# Substitutions in an antibody Fv against a periplasmic divalent cation tolerance protein

The target is the periplasmic divalent cation tolerance protein from Alteromonadaceae: MSSQFCIVLTTCPTKKQAEKIASELVNLKLAACVQISQPISSFYHWEDEIVTDSEMHLVIKTMSNKLEQAYKLTLSMHPYDIPQWIILDNVSSSESYLNWIKSSLK

The starting Fv, numbered sequentially along its heavy chain (HC) and its light chain (LC), is: VH: QVQLQESGPGLVKPSETLSLTCTVSGFSVSDHSLHWVRQAPGKGLEWLGVIRFNGETVYNTPFTSRLTISVDTSKNQFSLKLSSVTAADTAVYYCARQFKYWLYHWGQGTLVTVSS VL: EIVLTQSPDFQSVTPKEKVTITCRASQSVDILLHWYQQKPDQSPKLLIKHSDKLLSGIPSRFSGSGSGTDFTLTINSLEAEDAATYYCQQTWGPSWTFGQGTKLEIK

Structure prediction before any mutation:
């Protein structure tokens, strides 16, 4: 009833794995669209060192009522220890785009 | 400082259950995926399984009927139980913490001998 | 199960020589292939993640390459301290596996 348009940001290590996750999310109607970036560089502290990774960035377009199932599916396919799962809620969209999102998730 | 330390009996009789505990410090067992790996004397590394940060377990196929990996959050420990052991289960057993897609932090290992 | 086969099983090597160890996967593991070093009576130590990314603190004489099914670890000027057993590991599948290991000895 009050499901909202939301965007999820996540990463994974390879293009093939990103495509596998994206395909399954769309096929199971847990996302209307998943966008996969060119490789990104990630910098972070670990064990008092700065480490770097090359990763694929995924932008998942979905509705809030799909988030739990989308997360569980992604975890089942993603061997990553603590995967990024950043939810941007309260996202504005054109009306026609939002309608397309909703219809894609039926 | 991240540390892992294996403990348990060094000798187990055939057909009994091998039971090991990994005590960790510097992190919570509930926040990471945690693995057991073993190495028979003079042999290579053998991955046994993982308990993921979300509580799901994945076991190496030969061990699915005998292996249980579990966590005890209150003691900040995770454990391995391997039932119906034989001499083939004699090995050094390592616990290890996953980071991203690999094993970086390892315990020092503990030898378990299966012998009458 | 994804089987990793290393070559050679053993190699006796002269210091300062180049050493190459191969790892072949029974199916593609993309770049989710890692290399570990294990010295006698020690725990394994991660050297290289994701096929070719050297960890901080590991000497630059170590390098890795490959994707899919064929992977290589190279030591470009072997030092005495590099005598150890080397393992590849895949983390593509739900069940992780190690190669059988490659033991390097110093002549």
């Amino acid at each position: 009833m009050s499901s909202q348009f939301c965007i999820v940001l996540t990463t994974c290590p390879t293009k093939k794995q990103a495509e596998k996750i994206a395909s399954e999310l769309v096929n199971l109607k847990l996302a209307a669209c998943v966008q996969i970036s060119q490789p990104i560089s990630s910098f972070y502290h670990w064990e008092d060192e700065i480490v770097t990774d090359s990763e694929m960035h995924l932008v998942i377009k979905t509705m809030s009522n799909k988030l739990e199932q989308a997360y569980k599916l992604t975890l089942s396919m993603h061997p990553y220890d603590i995967p990024q799962w950043i939810i941007l809620d309260n996202v504005s969209s054109s009306e026609s785009y939002l309608n397309w999102i909703k219809s894609s998730l039926k | 400082q991240v540390q892992l330390q294996e403990s348990g009996p060094g000798l187990v009789k055939p057909s009994e259950t091998l039971s090991l505990t990994c005590t960790v410090s510097g992190f919570s067992v509930s926040d990471h995926s945690l693995h057991w790996v073993r190495q028979a004397p003079g042999k290579g590394l053998e991955w046994l399984g993982v308990i993921r940060f979300n509580g799901e377990t994945v076991y190496n196929t030969p061990f699915t009927s005998r292996l249980t990996i579990s966590v005890d959050t209150s003691k900040n420990q995770f454990s391995l139980k391997l039932s119906s052991v034989t001499a083939a289960d004699t090995a050094v057993y390592y616990c290890a913490r996953q980071f991203k897609y690999w094993l970086y932090h390892w315990g020092q290992g503990t030898l378990v001998t299966v012998s009458s | 199960e994804i089987v990793l086969t290393q070559s050679p099983d053993f190699q006796s090597v002269t210091p300062k020589e180049k050493v190459t160890i191969t790892c072949r996967a029974s199916q593609s593991v993309d770049i989710l292939l890692h290399w570990y070093q294990q010295k006698p009576d020690q725990s394994p130590k991660l050297l290289i993640k994701h096929s070719d990314k050297l960890l901080s603190g590991i000497p630059s004489r170590f390098s890795g390459s490959g994707s899919g099914t064929d992977f290589t670890l190279t030591i470009n000027s072997l030092e005495a301290e590099d005598a150890a057993t080397y393992y590849c590991q895949q983390t593509w599948g739900p069940s992780w596996t190690f190669g059988q290991g490659t033991k390097l000895e110093i002549k």

All structures and binding effects here are computed predictions, not experimental measurements.

Trial 1. With HC K100R and LC V29D, the binder is predicted to bind more tightly than the starting design. The lysine forms a salt bridge with target D53 and hydrogen bonds with target Y80 and D81. Arginine keeps these, and its broad guanidinium group also reaches target E55 and hydrogen-bonds to target Y44. LC D29 only grazes target K16, so arginine is the likelier contributor, though the two are not separated. Both are carried forward.

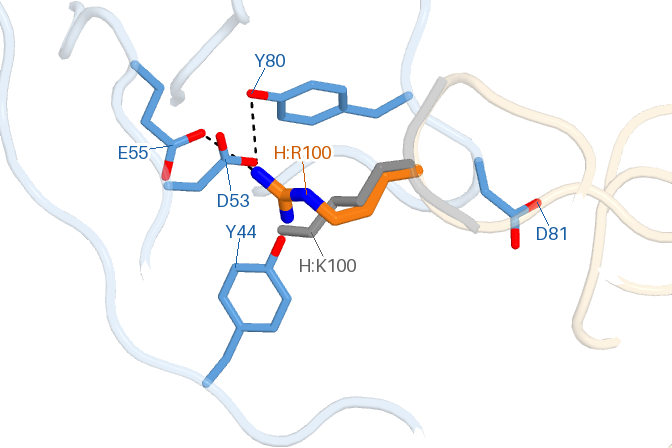
HC K100R, with the old side chain gray, the new one orange, and target Y44, D53, E55, Y80 and D81 blue. Only one of the repeated predictions is pictured each time, with dashes for its possible hydrogen bonds; the text counts only contacts that most of the models share.

Trial 2. If HC H32Y, N54L and F99H are applied, predicted binding goes down, and they are dropped. HC H32 and S33 both hydrogen-bond to target D81 beforehand, and these bonds disappear. Histidine at HC 99 adds a hydrogen bond to target W46 but gives up phenylalanine's packing against target Y44. Either loss could matter.

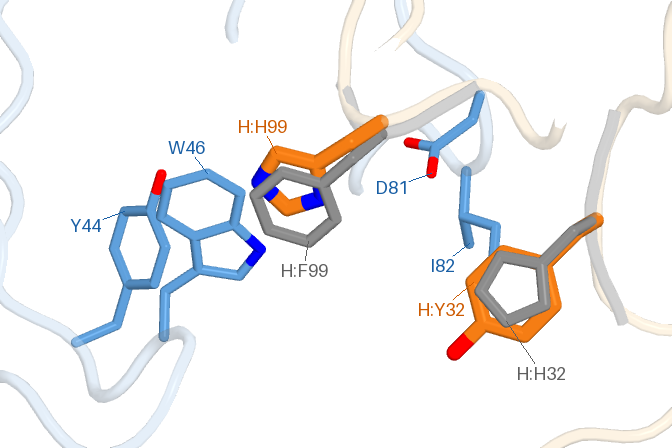
HC F99H and H32Y with target Y44, W46, D81 and I82.

Trial 3. Once HC F53L and F99P are introduced, binding is expected to fall far below that of the best design so far. HC F53 lies against target L75, I82 and P83, and HC F99 against target Y44 and W46. The variant cannot be placed reliably, so its contacts are unknown. Losing both rings may be costly, and proline may distort CDR-H3.

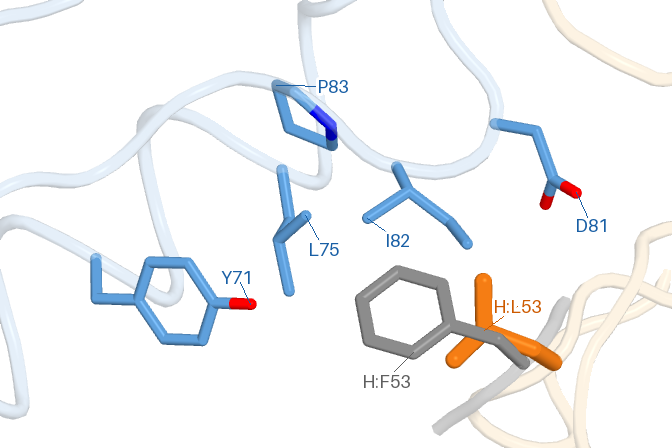
HC F53L with target Y71, L75, D81, I82 and P83.

Trial 4. Per the model, HC R52Q with Y104F probably lowers affinity. HC R52 donates hydrogen bonds to the target backbone at L75, H78 and Y80, whereas the shorter glutamine holds no lasting contact. Either ring at HC 104 rests on target W46 and E47, which points to the lost arginine as the likelier cause.

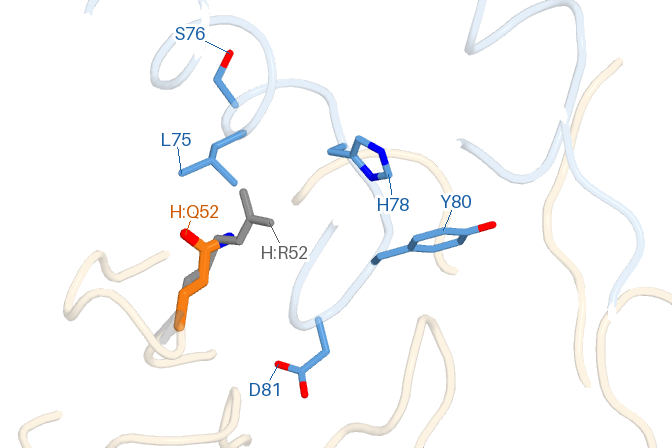
HC R52Q with target L75, S76, H78, Y80 and D81.

Trial 5. With HC Y101F, the modelled binder appears to bind about as tightly. Phenylalanine preserves the ring's contacts with target P13, P79 and Y80, suggesting that the hydroxyl adds little in this design. Tyrosine stays.

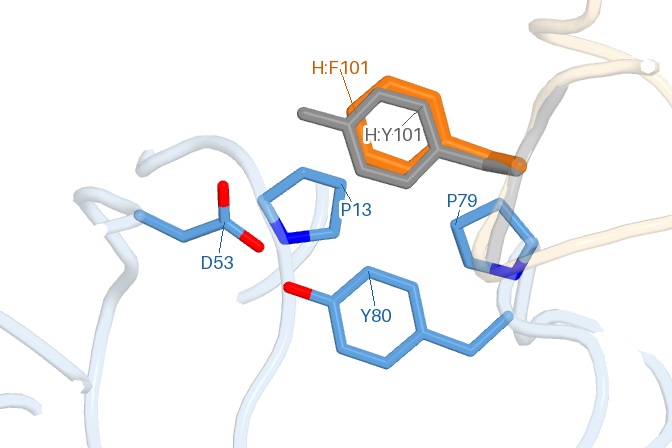
HC Y101F with target P13, D53, P79 and Y80.

Trial 6. If LC D30L is applied, predicted binding stays roughly flat. The CDR-L1 aspartate hydrogen-bonds to target T14 and the backbone of target K16, while leucine merely leans on that lysine. Those bonds may be worth little more than the bonds to water they replace. Aspartate is retained.

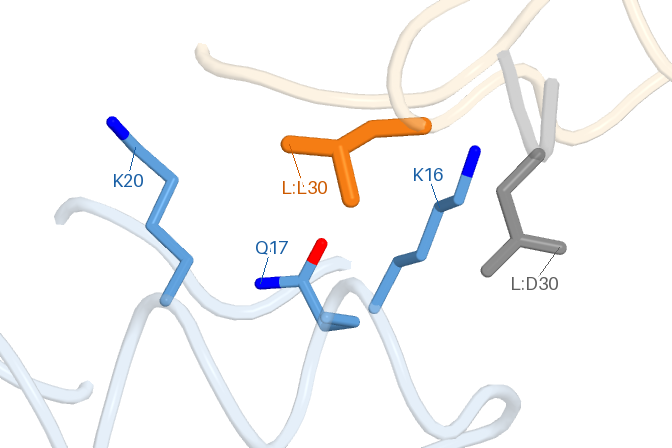
LC D30L, with the old binder overlaid on the new pose, beside target K16, Q17 and K20.

Trial 7. Once LC S56K is made, binding is expected to stay level with the best design so far. Serine's hydrogen bond to target E49 gives way to simple packing, with no salt bridge. Bringing opposite charges close does not guarantee a gain, and serine remains.

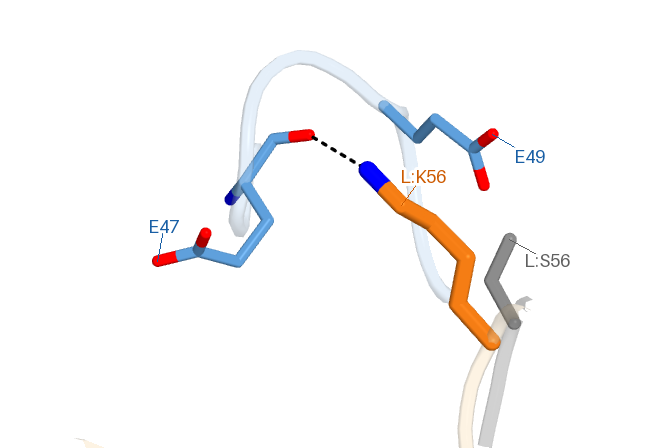
LC S56K with target E47 and E49.

Trial 8. Per the model, LC T91V probably boosts affinity. Threonine in CDR-L3 only brushes target P79, whereas valine, with a methyl in place of the hydroxyl, settles against it. A nonpolar group of similar size plausibly suits the proline ring better. Other contacts shift too: HC Y101 leaves target P79 and hydrogen-bonds to target D53. Valine is carried forward.

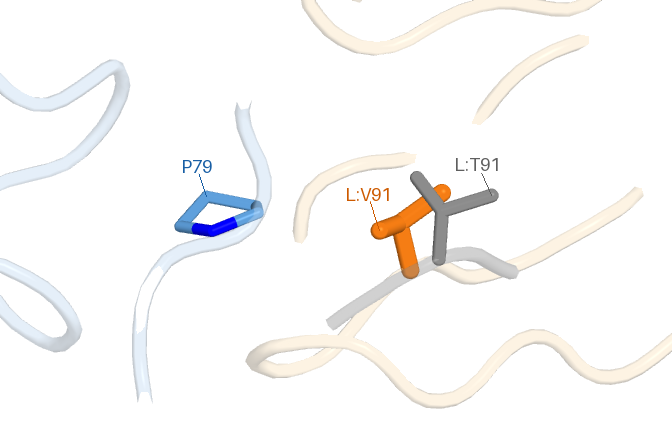
LC T91V with target P79.

Trial 9. With HC F53L, N54T and R100K, the binder is predicted to bind less tightly. Lysine keeps both salt bridges but loses arginine's hydrogen bonds to target Y44 and Y80. HC L53 loses contact with target L75, although HC T54 now rests there. HC H32 and S33 also lose their bonds to target D81, leaving several possible causes.

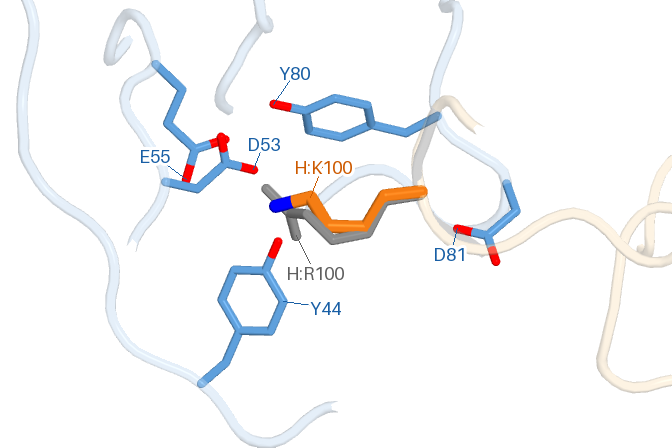
HC R100K with target Y44, D53, E55, Y80 and D81.

Trial 10. If HC N54L and LC S51R are applied, computed binding hardly moves. HC 54 only skims the target helix around L75 with either side chain, and neither serine nor arginine at LC 51 finds a stable partner. Neither substitution is kept from this trial.

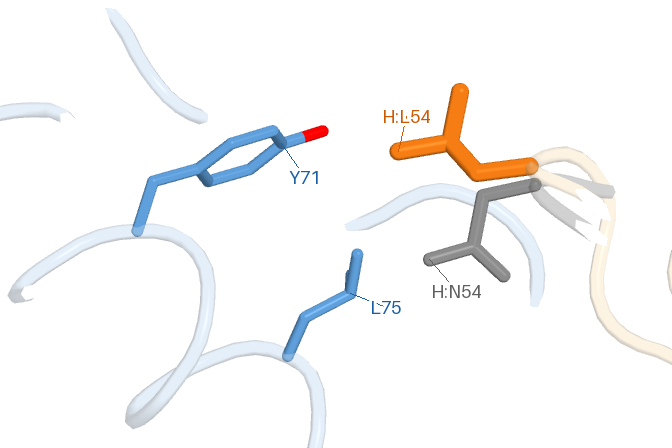
HC N54L with target Y71 and L75.

Trial 11. Once HC R100K is combined with LC G93D and P94L, binding is expected to decrease. Lysine again keeps the salt bridges without hydrogen-bonding to the two target tyrosines. LC D93 trades a backbone hydrogen bond to target Q17 for a salt bridge with target K20, and LC L94 loses proline's contact with target M77. The new charge pair apparently cannot offset the losses.

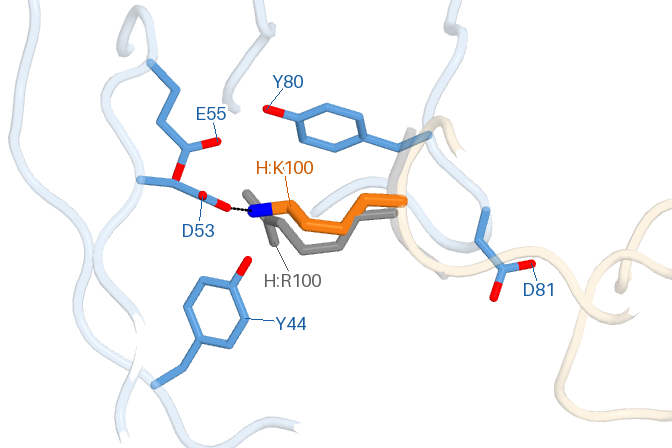
HC R100K with target Y44, D53, E55, Y80 and D81.

Trial 12. Per the model, HC F99T with R100V probably lowers affinity. Both smaller side chains lose target Y44. Valine keeps the backbone bond to target D81 and still touches target Y80, but it has no charge to pair with target D53 and E55. This stretch of CDR-H3 seems to need reach as well as backbone pairing.

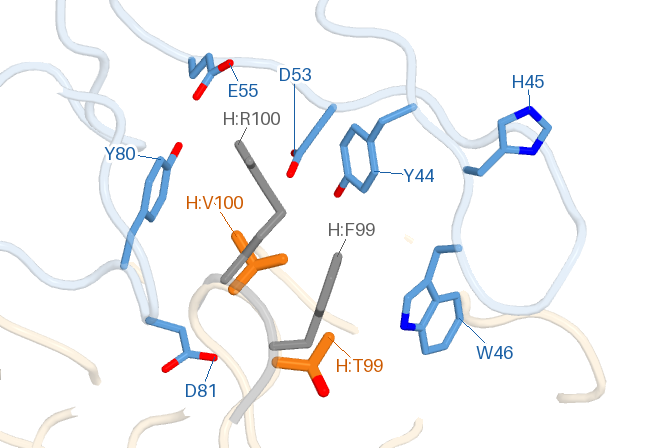
HC R100V and F99T with target Y44, W46, D53, E55, Y80 and D81.

Trial 13. With HC S33N, HC Q98E and LC S56K, the binder is predicted to bind far less tightly. The original bonds from HC H32 and S33 to target D81 are lost, as is that from HC Q98 to the target P79 backbone. Both new HC residues bond to the backbone of target D81 instead, and glutamate brings a probably repulsive charge beside this aspartate. A salt bridge from LC K56 to target E49 does not rescue the variant.

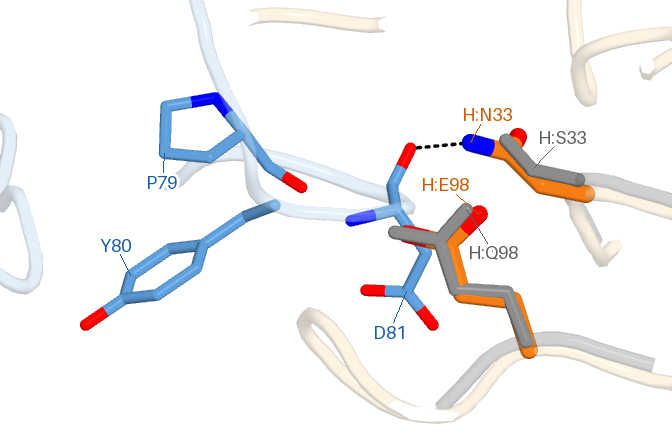
HC Q98E and S33N with target P79, Y80 and D81.

Trial 14. If HC N54L is applied alone, predicted binding stays about flat, and asparagine remains. Leucine makes only glancing contact with target Y71 and L75, much as asparagine does with the latter. This suggests that the decline in trial 2 comes from the other two substitutions.

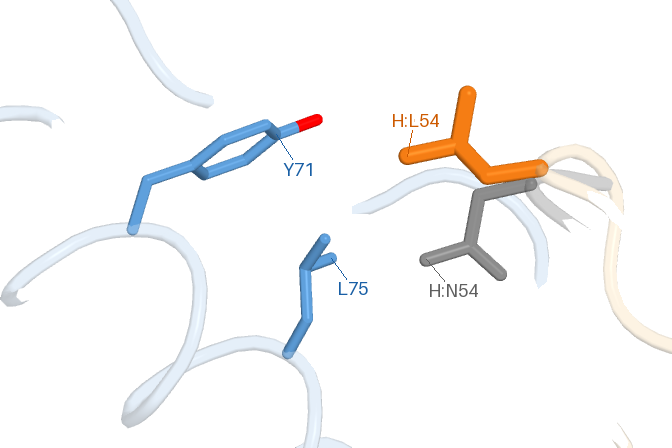
HC N54L with target Y71 and L75.

Trial 15. Once HC Q98N, LC K49N and LC S56N are introduced, binding is expected to decrease relative to the best design so far. One methylene shorter than glutamine, HC N98 no longer bonds to the target P79 backbone. LC N56 preserves the hydrogen bond to target E49, while framework position LC 49 loses a positive charge near target D53. Lost reach and lost charge may both contribute.

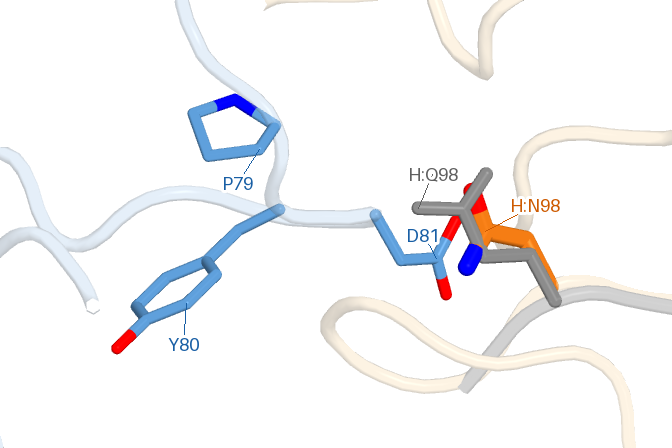
HC Q98N with target P79, Y80 and D81.

Trial 16. Per the model, HC H105Y with LC D30T and V91Y probably lowers affinity. Both tyrosines add hydrogen bonds, HC Y105 to target W46 and LC Y91 to the target backbone at M77 and H78. However, LC G93 and P94 lose their hold on target Q17, S76 and M77, perhaps because the bulky ring displaces CDR-L3. LC T30 also lacks aspartate's bonds to the target backbone.

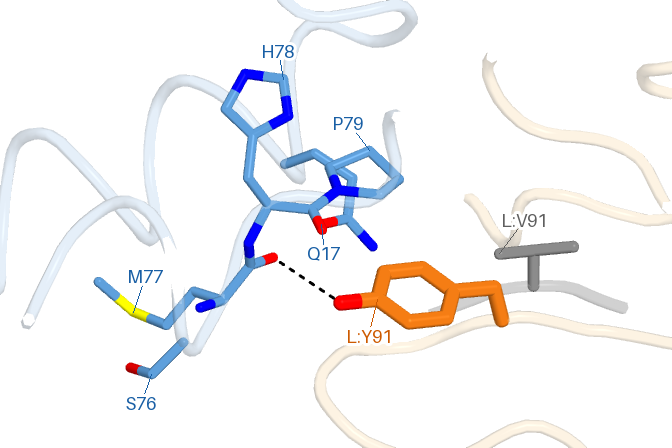
LC V91Y with target Q17, S76, M77, H78 and P79.

Trial 17. With LC L32Y and G93I, the modelled binder appears to bind less tightly. Tyrosine adds contacts with target Q17 and P79, while isoleucine exchanges glycine's backbone bond to target Q17 for packing along target M77 to P79. HC Y101 meanwhile loses target D53. Extra bulk may disturb the neighbors, but the contacts do not clearly explain the decline.

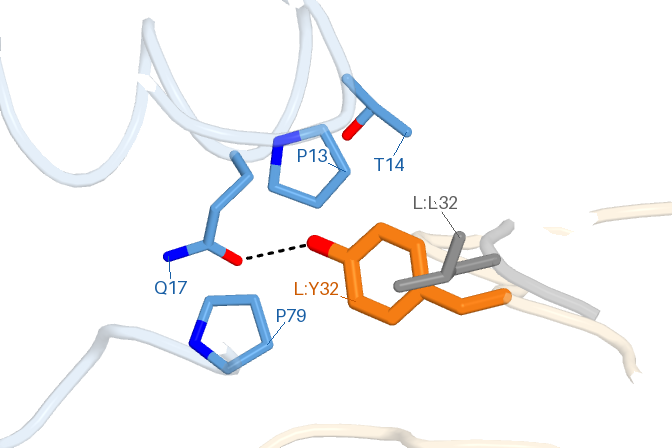
LC L32Y with target P13, T14, Q17 and P79.

Trial 18. If LC H50P, S51R and S95Y are applied, predicted binding goes up. Proline gives up histidine's packing against target P13 and T14, while LC R51, unlike serine, hydrogen-bonds to the target backbone at P13 and S54. The same arginine finds no partner in trial 10, so proline may make room for it or reshape CDR-L2. LC 95 has no lasting contact before or after. All three are kept, with their separate effects unresolved.

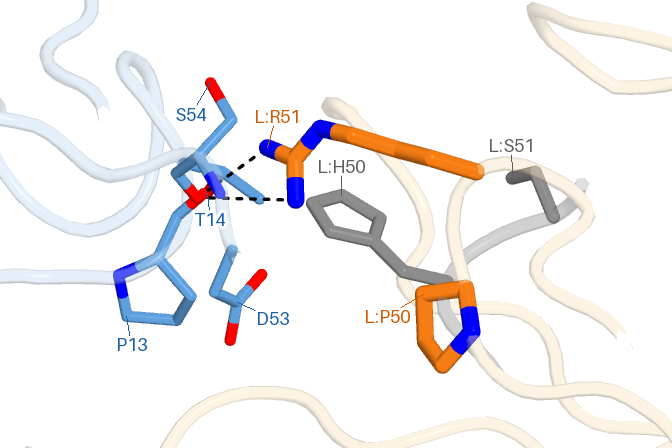
LC S51R and H50P with target P13, T14, D53 and S54.

The best design overall carries HC K100R with LC V29D, H50P, S51R, T91V and S95Y, and is predicted to bind far better than the start: VH: QVQLQESGPGLVKPSETLSLTCTVSGFSVSDHSLHWVRQAPGKGLEWLGVIRFNGETVYNTPFTSRLTISVDTSKNQFSLKLSSVTAADTAVYYCARQFRYWLYHWGQGTLVTVSS VL: EIVLTQSPDFQSVTPKEKVTITCRASQSDDILLHWYQQKPDQSPKLLIKPRDKLLSGIPSRFSGSGSGTDFTLTINSLEAEDAATYYCQQVWGPYWTFGQGTKLEIK

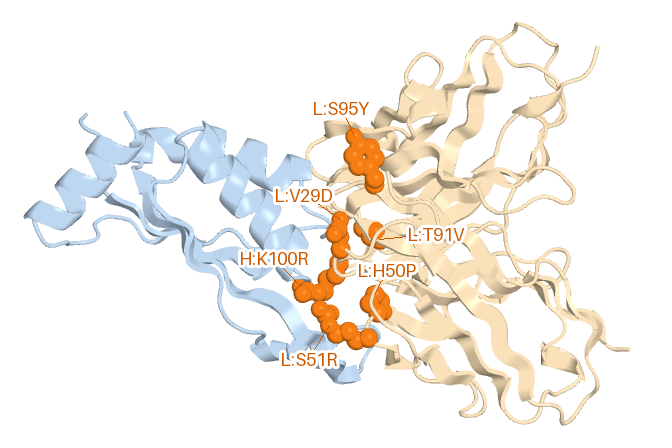
The final complex, with the target pale blue, the binder pale orange, and side chains that differ from the start as orange spheres.

The predictions favor a binder that surrounds target D81 and the nearby backbone with hydrogen-bond donors: HC H32, S33, R52 and Q98. They favor arginine at HC 100, where it engages two target acids and two tyrosines, and aromatic rings at HC 53 and 99 for the patches around target L75 and W46. These preferences are inferred from combined substitutions. The one isolated gain is a small nonpolar side chain at LC 91, against target P79, while arginine at LC 51 is favored only in the company of LC P50 and Y95.

The single substitutions tried at HC 54, HC 101, LC 30 and LC 56 make little predicted difference. The predictions argue against placing an acid beside target D81, shortening the donors that reach the target backbone, or crowding LC 91 and 93 with large side chains, even when those add contacts.